The surface that this binder covers is a largely helical face of a DUF1476 domain-containing protein from Alphaproteobacteria. Exposed hydrophobic side chains lie there among lysines, an arginine and several acidic residues. The binder, an 89-residue minibinder, meets this face with two helices. All structures and effects described here are computed, not measured in an experiment.

Target sequence: MKTYDNPGKASEKKFVLEAQQEFKAESRRNKKLAVWVGELLGKSEKETKSYVTEVIMADMEEAGDEDVFRKIRADLDAANLDISDTVLRDRMRLLMEEAREEIAAEAGLL

Starting binder sequence: MSKESSSSSSISSEELLELLKKVEKKLKKLKKKNENEIRELKKKMKKGDEDDEKEDKDIDKVEALASEIKVLEVLIEKVEKRRKAAKSQ

This is the structural model for those sequences.
Amino acid sequence: MKTYDNPGKASEKKFVLEAQQEFKAESRRNKKLAVWVGELLGKSEKETKSYVTEVIMADMEEAGDEDVFRKIRADLDAANLDISDTVLRDRMRLLMEEAREEIAAEAGLL
Amino acid sequence: MSKESSSSSSISSEELLELLKKVEKKLKKLKKKNENEIRELKKKMKKGDEDDEKEDKDIDKVEALASEIKVLEVLIEKVEKRRKAAKSQ
């Protein structure tokens, strides 16, 4: 059996709290990503809000952000936008760092 | 109880297995509830009946529910591993 910890209660609490913060940041990143892509696609403010929900829901299918990447890739291709995979992944990374900072500030960690 | 079946210091293997099954079932029910809530919010937003303030609050709720679902998935996985380990004993 493979295990990353042999924990006391304090270690398990820390793991859960860190996972909560990371998943909050991930969800925030998906919102920020959807806003950016909505601008690229020429969506109205109202259409962008609906798109936010779509992008967040795409991430719920399985672990990792490959589901989100594939959804965004497909939407960009359907619109004939020549955003490269490298540009998209770099943007996702940047937005994740921004999201982590926002979530930390909201939790009073700054 | 016709016999003492416990080989552990605090809880029998059978009691532990039953507890883990109950916890697992409750966690899965909570996950499904959150998934249903997101689905309902998506339907509300697709209709376009909401004003901007309400739509912003619904997006915040979707954001929170999505992160909670991910936490529940991690917890379910940990409980499943412990349940399977208890079953093999």

The binder's first helix lies against target Lys49, Thr53, Met57 and Met60. Its second helix makes most of the contacts, running from target Lys46 and Lys49, past Lys31 and Arg28, to the area around Phe23. Each mutant carries replacements in the binder and is compared with the parent sequence, meaning the best design up to that point.

## Mutant 1: Ile38Leu/Glu63Asp/Lys70Arg

The modeled complex suggests that Ile38Leu/Glu63Asp/Lys70Arg greatly loosens binding. In the parent sequence, Ile38 rests on target Met57 and Met60, Glu63 pairs with target Arg28, and Lys70 lies across target Phe23 to reach Glu26 and Asp59. Each replacement keeps the chemical class but alters shape or reach. The mutant cannot be placed reliably on the target, so its contacts are unknown, and no single replacement can be blamed.

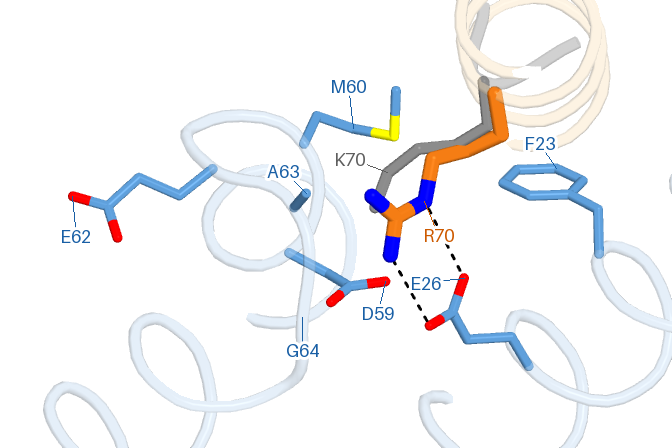
Binder Lys70Arg is shown with the old side chain in gray, the new one in orange, and target residues including Phe23, Glu26 and Asp59 in blue. Here and below, any dashes link polar atoms that lie close in one sampled model; some don't hold up in repeat predictions, and the text doesn't count them.

## Mutant 2: Glu50Val/Lys70Glu/Arg82His

For Glu50Val/Lys70Glu/Arg82His, the predicted verdict is a large loss. Binder Glu50, in the loop, only grazes target Lys46, and binder Arg82 has no steady partner. Lys70Glu puts a negative charge where lysine pairs with target Glu26 and Asp59. Repulsion is a plausible cause, though it is not isolated and no dependable structure emerges.

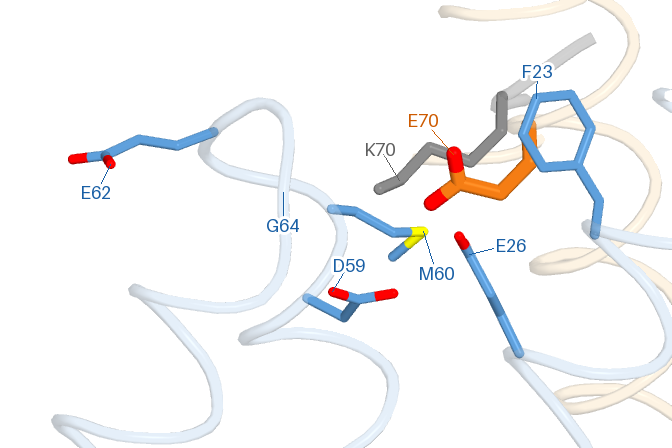
Binder Lys70Glu is shown beside target Phe23, Glu26 and Asp59.

## Mutant 3: Lys42Arg/Glu63Ile/Ala66Gln

If Lys42Arg/Glu63Ile/Ala66Gln is tested, it is expected to fall far behind the parent sequence. Binder Lys42 leans on target Thr53 and Met57, and the small binder Ala66 sits against target Met60. Glutamine may crowd that spot, while isoleucine cannot maintain the salt bridge from binder Glu63 to target Arg28. The mutant's placement is too uncertain to check either idea.

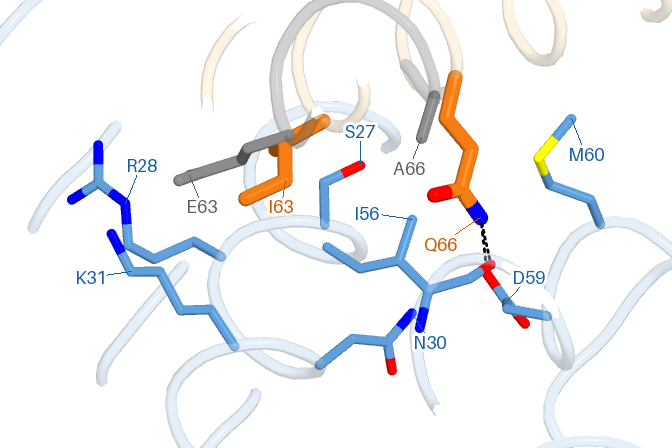
Binder Glu63Ile and Ala66Gln are shown with target Ser27, Arg28, Lys31 and Met60.

## Mutant 4: Glu55Ile/Ser67Asp/Arg82Lys

Modeling suggests that Glu55Ile/Ser67Asp/Arg82Lys weakens binding sharply, leaving no convincing complex. Isoleucine removes the charge with which binder Glu55 pairs with target Lys46, and aspartate adds a charge where binder Ser67 fits against target Phe23 and Lys24. Either could matter, and this mutant does not separate them from Arg82Lys.

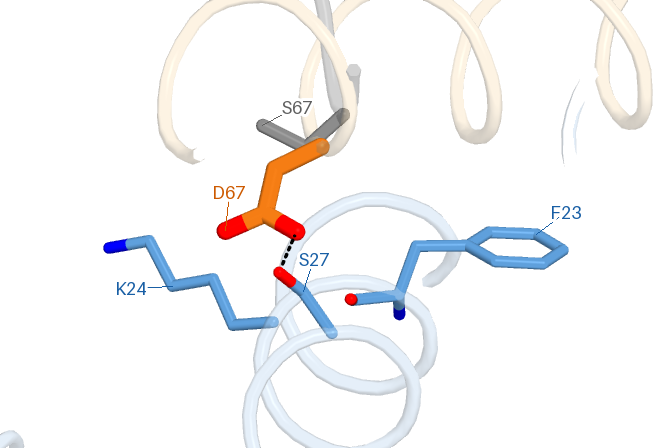
Binder Ser67Asp is shown with target Phe23, Lys24 and Ser27.

## Mutant 5: Ile59Glu

The computed verdict on Ile59Glu is a large loss. Binder Ile59, on the second helix, packs against target Lys31 and Lys49. A glutamate might seem a natural partner for them, yet the mutant finds no reliable binding position. Lysine has a long hydrocarbon stem beneath its charged tip, and this site probably needs a nonpolar side chain against those stems.

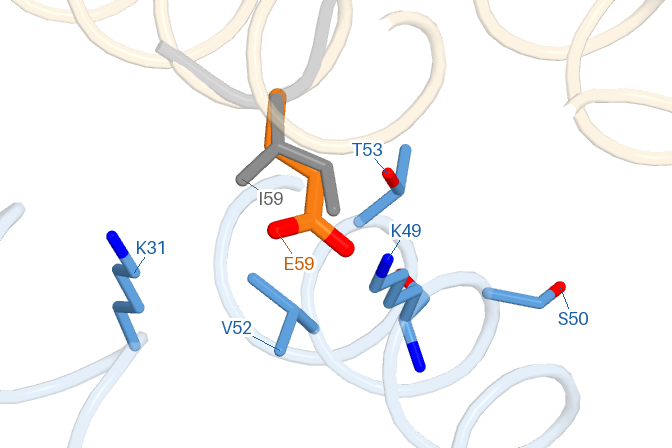
Binder Ile59Glu is laid onto the parent sequence's pose, near target Lys31, Lys49, Val52 and Thr53.

## Mutant 6: Glu50Tyr/Ile59Val/Lys70Met

If tested, Glu50Tyr/Ile59Val/Lys70Met is predicted to trail the parent sequence by a wide margin. The binder gains a ring in its loop and loses a carbon beside target Lys31 and Lys49. Methionine keeps much of the length of binder Lys70 but cannot form its salt bridges to target Glu26 and Asp59. That lost charge is a reasonable suspect, although the new contacts cannot be resolved.

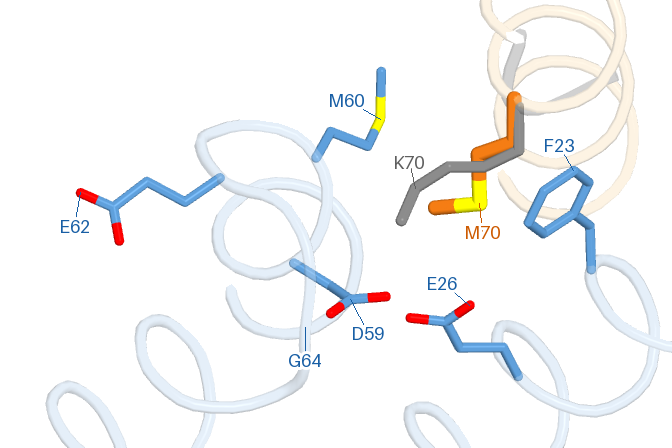
Binder Lys70Met is shown among target Phe23, Glu26, Asp59 and Met60.

## Mutant 7: Ser67Asp

The model suggests that Ser67Asp alone greatly loosens binding. Serine fits closely against target Phe23 and Lys24, whereas the aspartate mutant has no well-defined placement. A larger, strongly hydrated group is probably costly beside the aromatic ring, even with a lysine nearby. This replacement could account for the loss in mutant 4, though that does not show its companions there to be harmless.

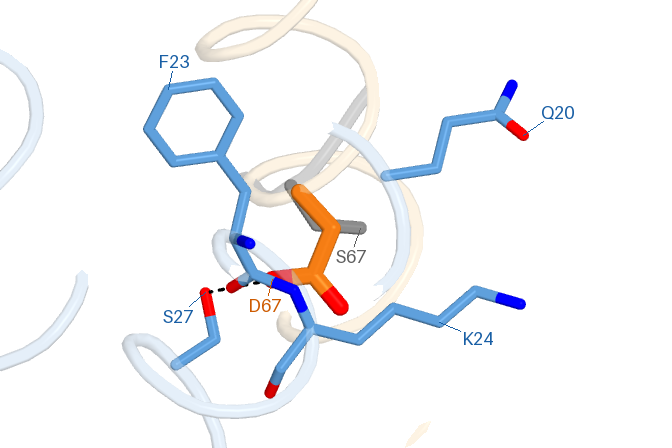
Binder Ser67Asp is shown near target Gln20, Phe23, Lys24 and Ser27.

## Mutant 8: Glu55Ser

For Glu55Ser, the predicted verdict is neutral. Glutamate pairs with target Lys46 and rests on Lys49, while serine only brushes the latter. Elsewhere, binder Ile59 picks up target Val52, binder Met45 leaves target Lys49, and binder Asp60 loses its bridge to target Lys31. The pairing with target Lys46 appears dispensable, perhaps because water competes for it. The parent sequence stays unchanged.

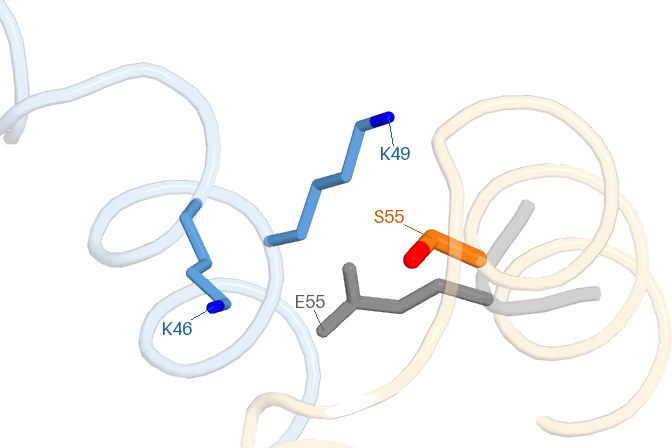
Binder Glu55Ser is shown with target Lys46 and Lys49.

## Mutant 9: Ile59Val

If Ile59Val is tested, it is expected to come out ahead of the parent sequence. Valine packs against target Lys31 and Lys49 as isoleucine does, preserving the nonpolar character that glutamate lacks. Binder Glu63 gains a salt bridge to target Lys31, while binder Met45 and Val71 lose touch with target Lys49 and Phe23, respectively. The smaller side chain may let the helix settle differently, but the contacts do not clearly explain the gain.

Ile59Val is carried forward into the parent sequence. Its presence in mutant 6 shows how companions can hide a useful replacement.

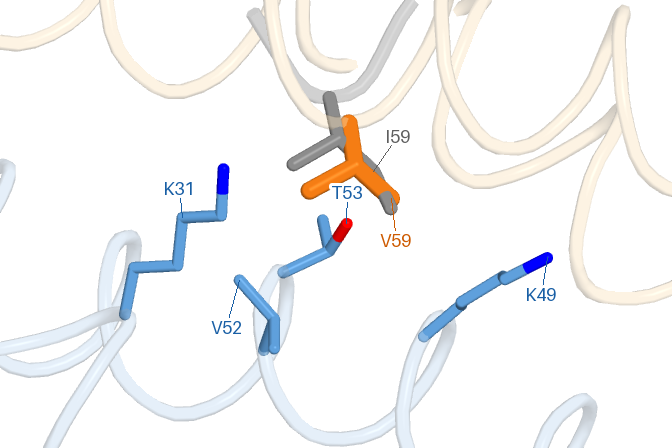
Binder Ile59Val is shown with target Lys31, Lys49, Val52 and Thr53.

## Mutant 10: Val62Leu

Modeling suggests that Val62Leu binds far more weakly than the new parent sequence. Binder Val62 nestles against target Thr53 and Ile56, and with leucine no trustworthy complex forms. Both side chains are hydrophobic, so the likely problem is shape: leucine reaches farther and may hold the helices apart.

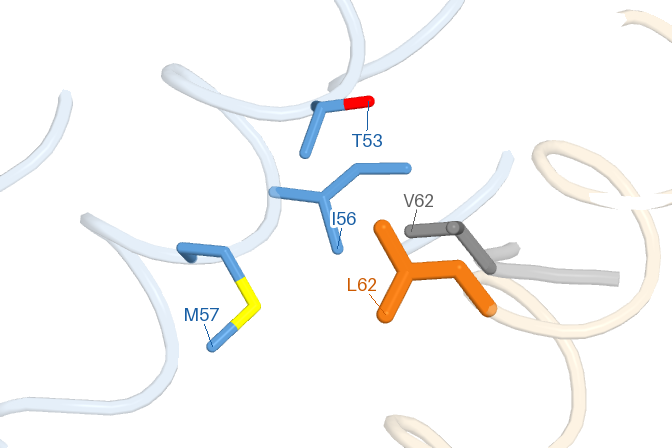
Binder Val62Leu is shown against target Thr53, Ile56 and Met57.

## Mutant 11: Lys70Arg

The computed verdict on Lys70Arg is neutral, and it is not kept. Arginine retains the packing against target Phe23 and the salt bridge to Glu26, but gives up lysine's contacts with target Asp59. A long, positive side chain seems sufficient here. This points toward Ile38Leu or Glu63Asp as the trouble in mutant 1, although the parent sequence has since changed.

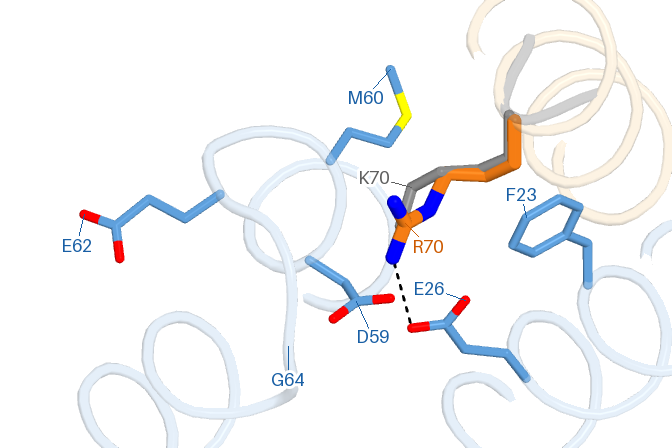
Binder Lys70Arg is shown with target Phe23, Glu26, Asp59 and Met60.

## Mutant 12: Asp60Tyr/Glu63Ala/Lys78Phe

In a test, Asp60Tyr/Glu63Ala/Lys78Phe is predicted to finish far behind the parent sequence. Tyrosine loses the bridge from binder Asp60 to target Lys31 and finds no steady substitute. Alanine keeps a backbone hydrogen bond to target Ser27 but drops the bridges to Arg28 and Lys31. Phenylalanine still touches target Phe15, without lysine's pairing with target Glu12.

Binder Glu55 and Val59 also lose their respective bridge to target Lys46 and packing on target Lys31. Stripping away so much charge pairing probably explains the result, though each replacement's share is unknown.

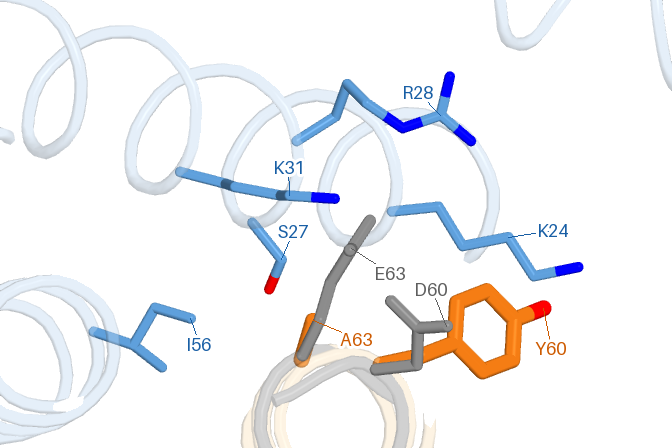
Binder Glu63Ala and Asp60Tyr are shown with target Ser27, Arg28 and Lys31.

## Mutant 13: Asp56Ala

The modeled complex suggests that Asp56Ala leaves binding about the same. Aspartate forms a salt bridge with target Lys49, which alanine scarcely reaches. Neighboring acidic residues on the binder may make this pairing redundant. The parent sequence keeps Asp56.

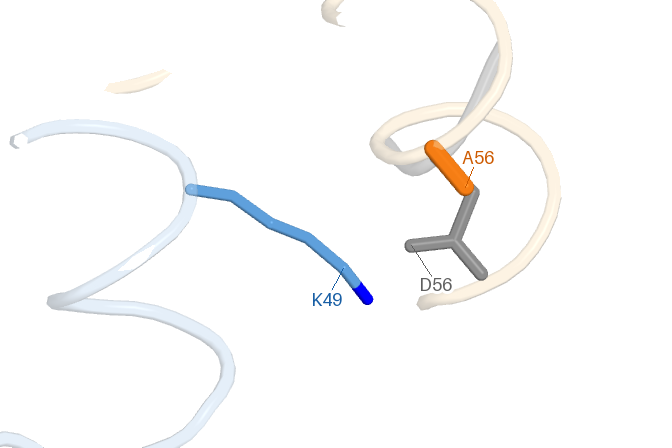
Binder Asp56Ala is shown beside target Lys49.

## Mutant 14: Lys42Met/Asp60Tyr/Glu63Trp

For Lys42Met/Asp60Tyr/Glu63Trp, the predicted verdict is a large loss. Methionine replaces a lysine resting on target Thr53, and bulky rings replace the acids facing target Arg28 and Lys31. No credible arrangement is found for the mutant. As in mutant 12, lost charge pairing is a likely contributor, here perhaps worsened by crowding.

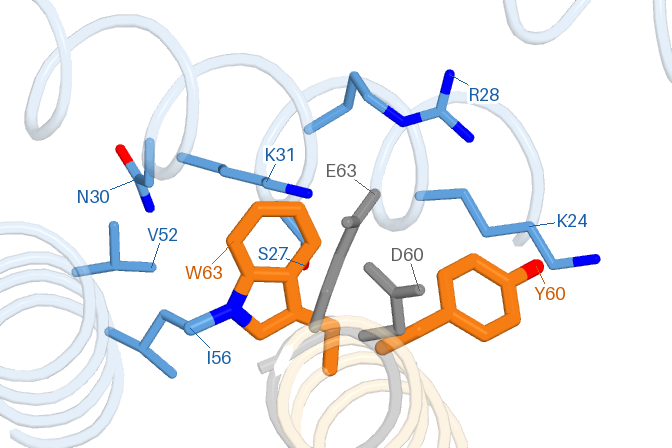
Binder Glu63Trp and Asp60Tyr are shown near target Lys24, Ser27, Arg28 and Lys31.

## Mutant 15: Glu63His/Lys70Met/Arg82Lys

If Glu63His/Lys70Met/Arg82Lys is tested, it is expected to lag far behind the parent sequence. Binder Arg82 now pairs with target Glu12, a role lysine could in principle fill. The other replacements remove charges that engage target Arg28 and Lys31 on one side and target Glu26 and Asp59 on the other. They seem the likelier causes, but the modeled complex is too uncertain to show new contacts.

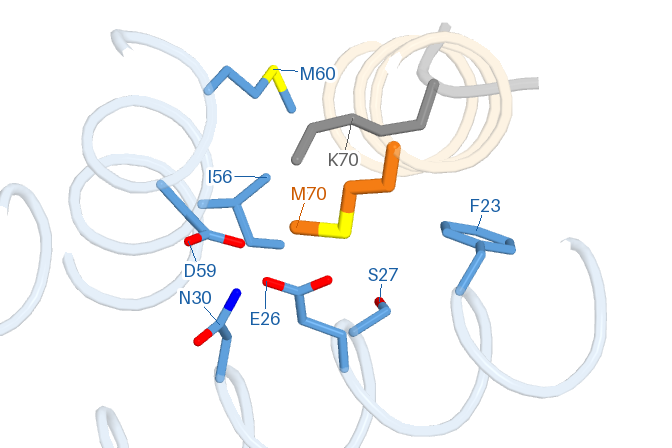
Binder Lys70Met is shown with target Phe23, Glu26, Ser27 and Asp59.

## Mutant 16: Met45Val/Val71Phe/Glu73Lys

The modeled complex suggests that Met45Val/Val71Phe/Glu73Lys tightens binding. On the binder's first helix, Met45 touches target Ser50, whereas valine also meets target Lys49 and Thr53. On the second, Val71 reaches only target Gln20, while phenylalanine extends over target Val16 and Phe23 as well. Binder Glu73 hardly contacts target Met60, but lysine donates a hydrogen bond to the backbone of target Glu61.

Binder Asp52 also gains a bridge to target Lys49, and binder Ala66 packs against target Met60, while binder Glu55 and Val59 lose packing on target Lys46 and Lys31, respectively. Broader nonpolar contact and a positive charge near an acidic loop may both help, but neither is isolated. All three replacements enter the parent sequence.

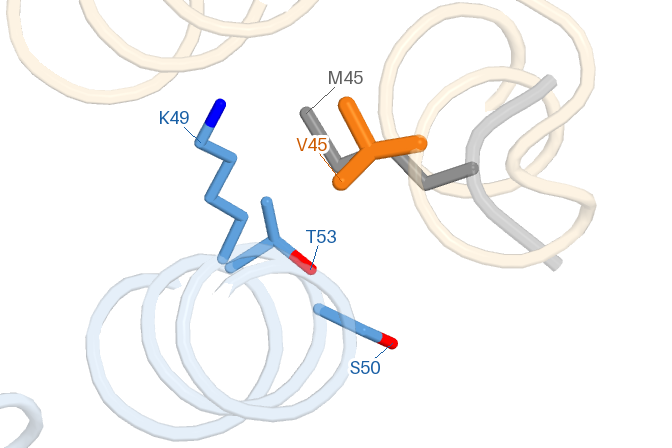
Binder Met45Val is shown with target Lys49, Ser50 and Thr53.

## Mutant 17: Glu50Lys/Asp51Ala/Glu55Ser

The computed verdict on Glu50Lys/Asp51Ala/Glu55Ser is neutral. In the binder's loop, position 50 loses its backbone hydrogen bond to target Lys46, while Ala51 settles against target Glu45 and Lys49, where aspartate has no lasting contact. Binder Ser55 hydrogen-bonds to target Lys49 in place of glutamate's bridges to Lys46 and Lys49.

Binder Asp52 loses a bridge to target Lys46 but also escapes the like charge of target Glu45, and binder Val45 leaves target Ser50. These gains and losses may roughly cancel, and the replacements are not kept.

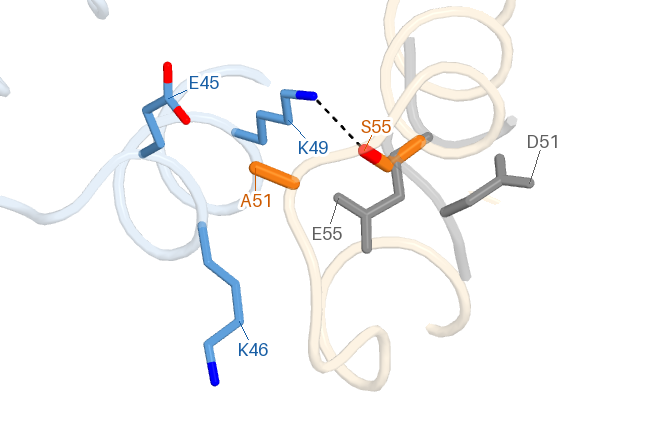
Binder Glu55Ser and Asp51Ala are shown with target Glu45, Lys46 and Lys49.

## What the target wants from a binder

The best design is mutant 16, which carries Met45Val/Ile59Val/Val71Phe/Glu73Lys relative to the start. It is predicted to bind far better than the starting design, and its interface is modeled with confidence.

Final binder sequence: MSKESSSSSSISSEELLELLKKVEKKLKKLKKKNENEIRELKKKVKKGDEDDEKEDKDVDKVEALASEIKFLKVLIEKVEKRRKAAKSQ

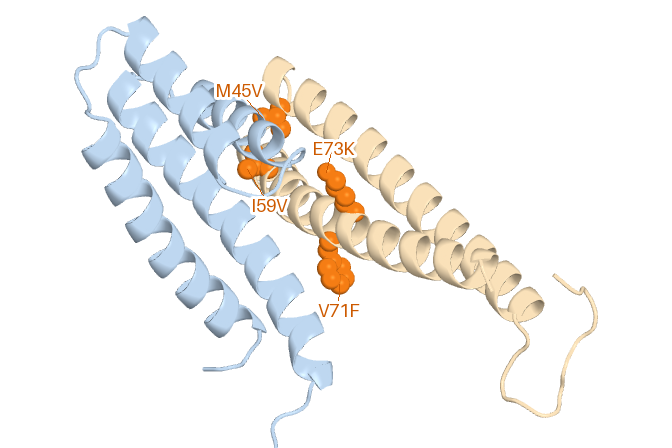
The whole final complex is shown with the target in pale blue, the binder in pale orange, and side chains that differ from the start as orange spheres.

The predictions favor an interface carried by the middle of the binder's second helix, with compact side chains at the close contacts. Valine is preferred at binder position 59 beside target Lys49, and at position 62 against target Thr53 and Ile56. Small, neutral serine suits binder position 67 beside target Phe23. Ile59Glu, Val62Leu and Ser67Asp are each enough to cause a large predicted loss, so added charge or bulk at these sites is best avoided.

They also favor matched charges along that helix. Binder position 70 suits lysine or arginine, lying over target Phe23 and reaching Glu26. Binder Asp60 and Glu63 are worth keeping opposite target Lys31 and Arg28: every mutant that alters either fares much worse, although neither is changed alone. The binder's acids at positions 50, 51, 55 and 56 appear more negotiable.

Around this core, the predictions favor the combination of binder Val45 against target Lys49, Ser50 and Thr53, aromatic binder Phe71 over target Val16, Gln20 and Phe23, and positive binder Lys73 toward the target's acidic loop.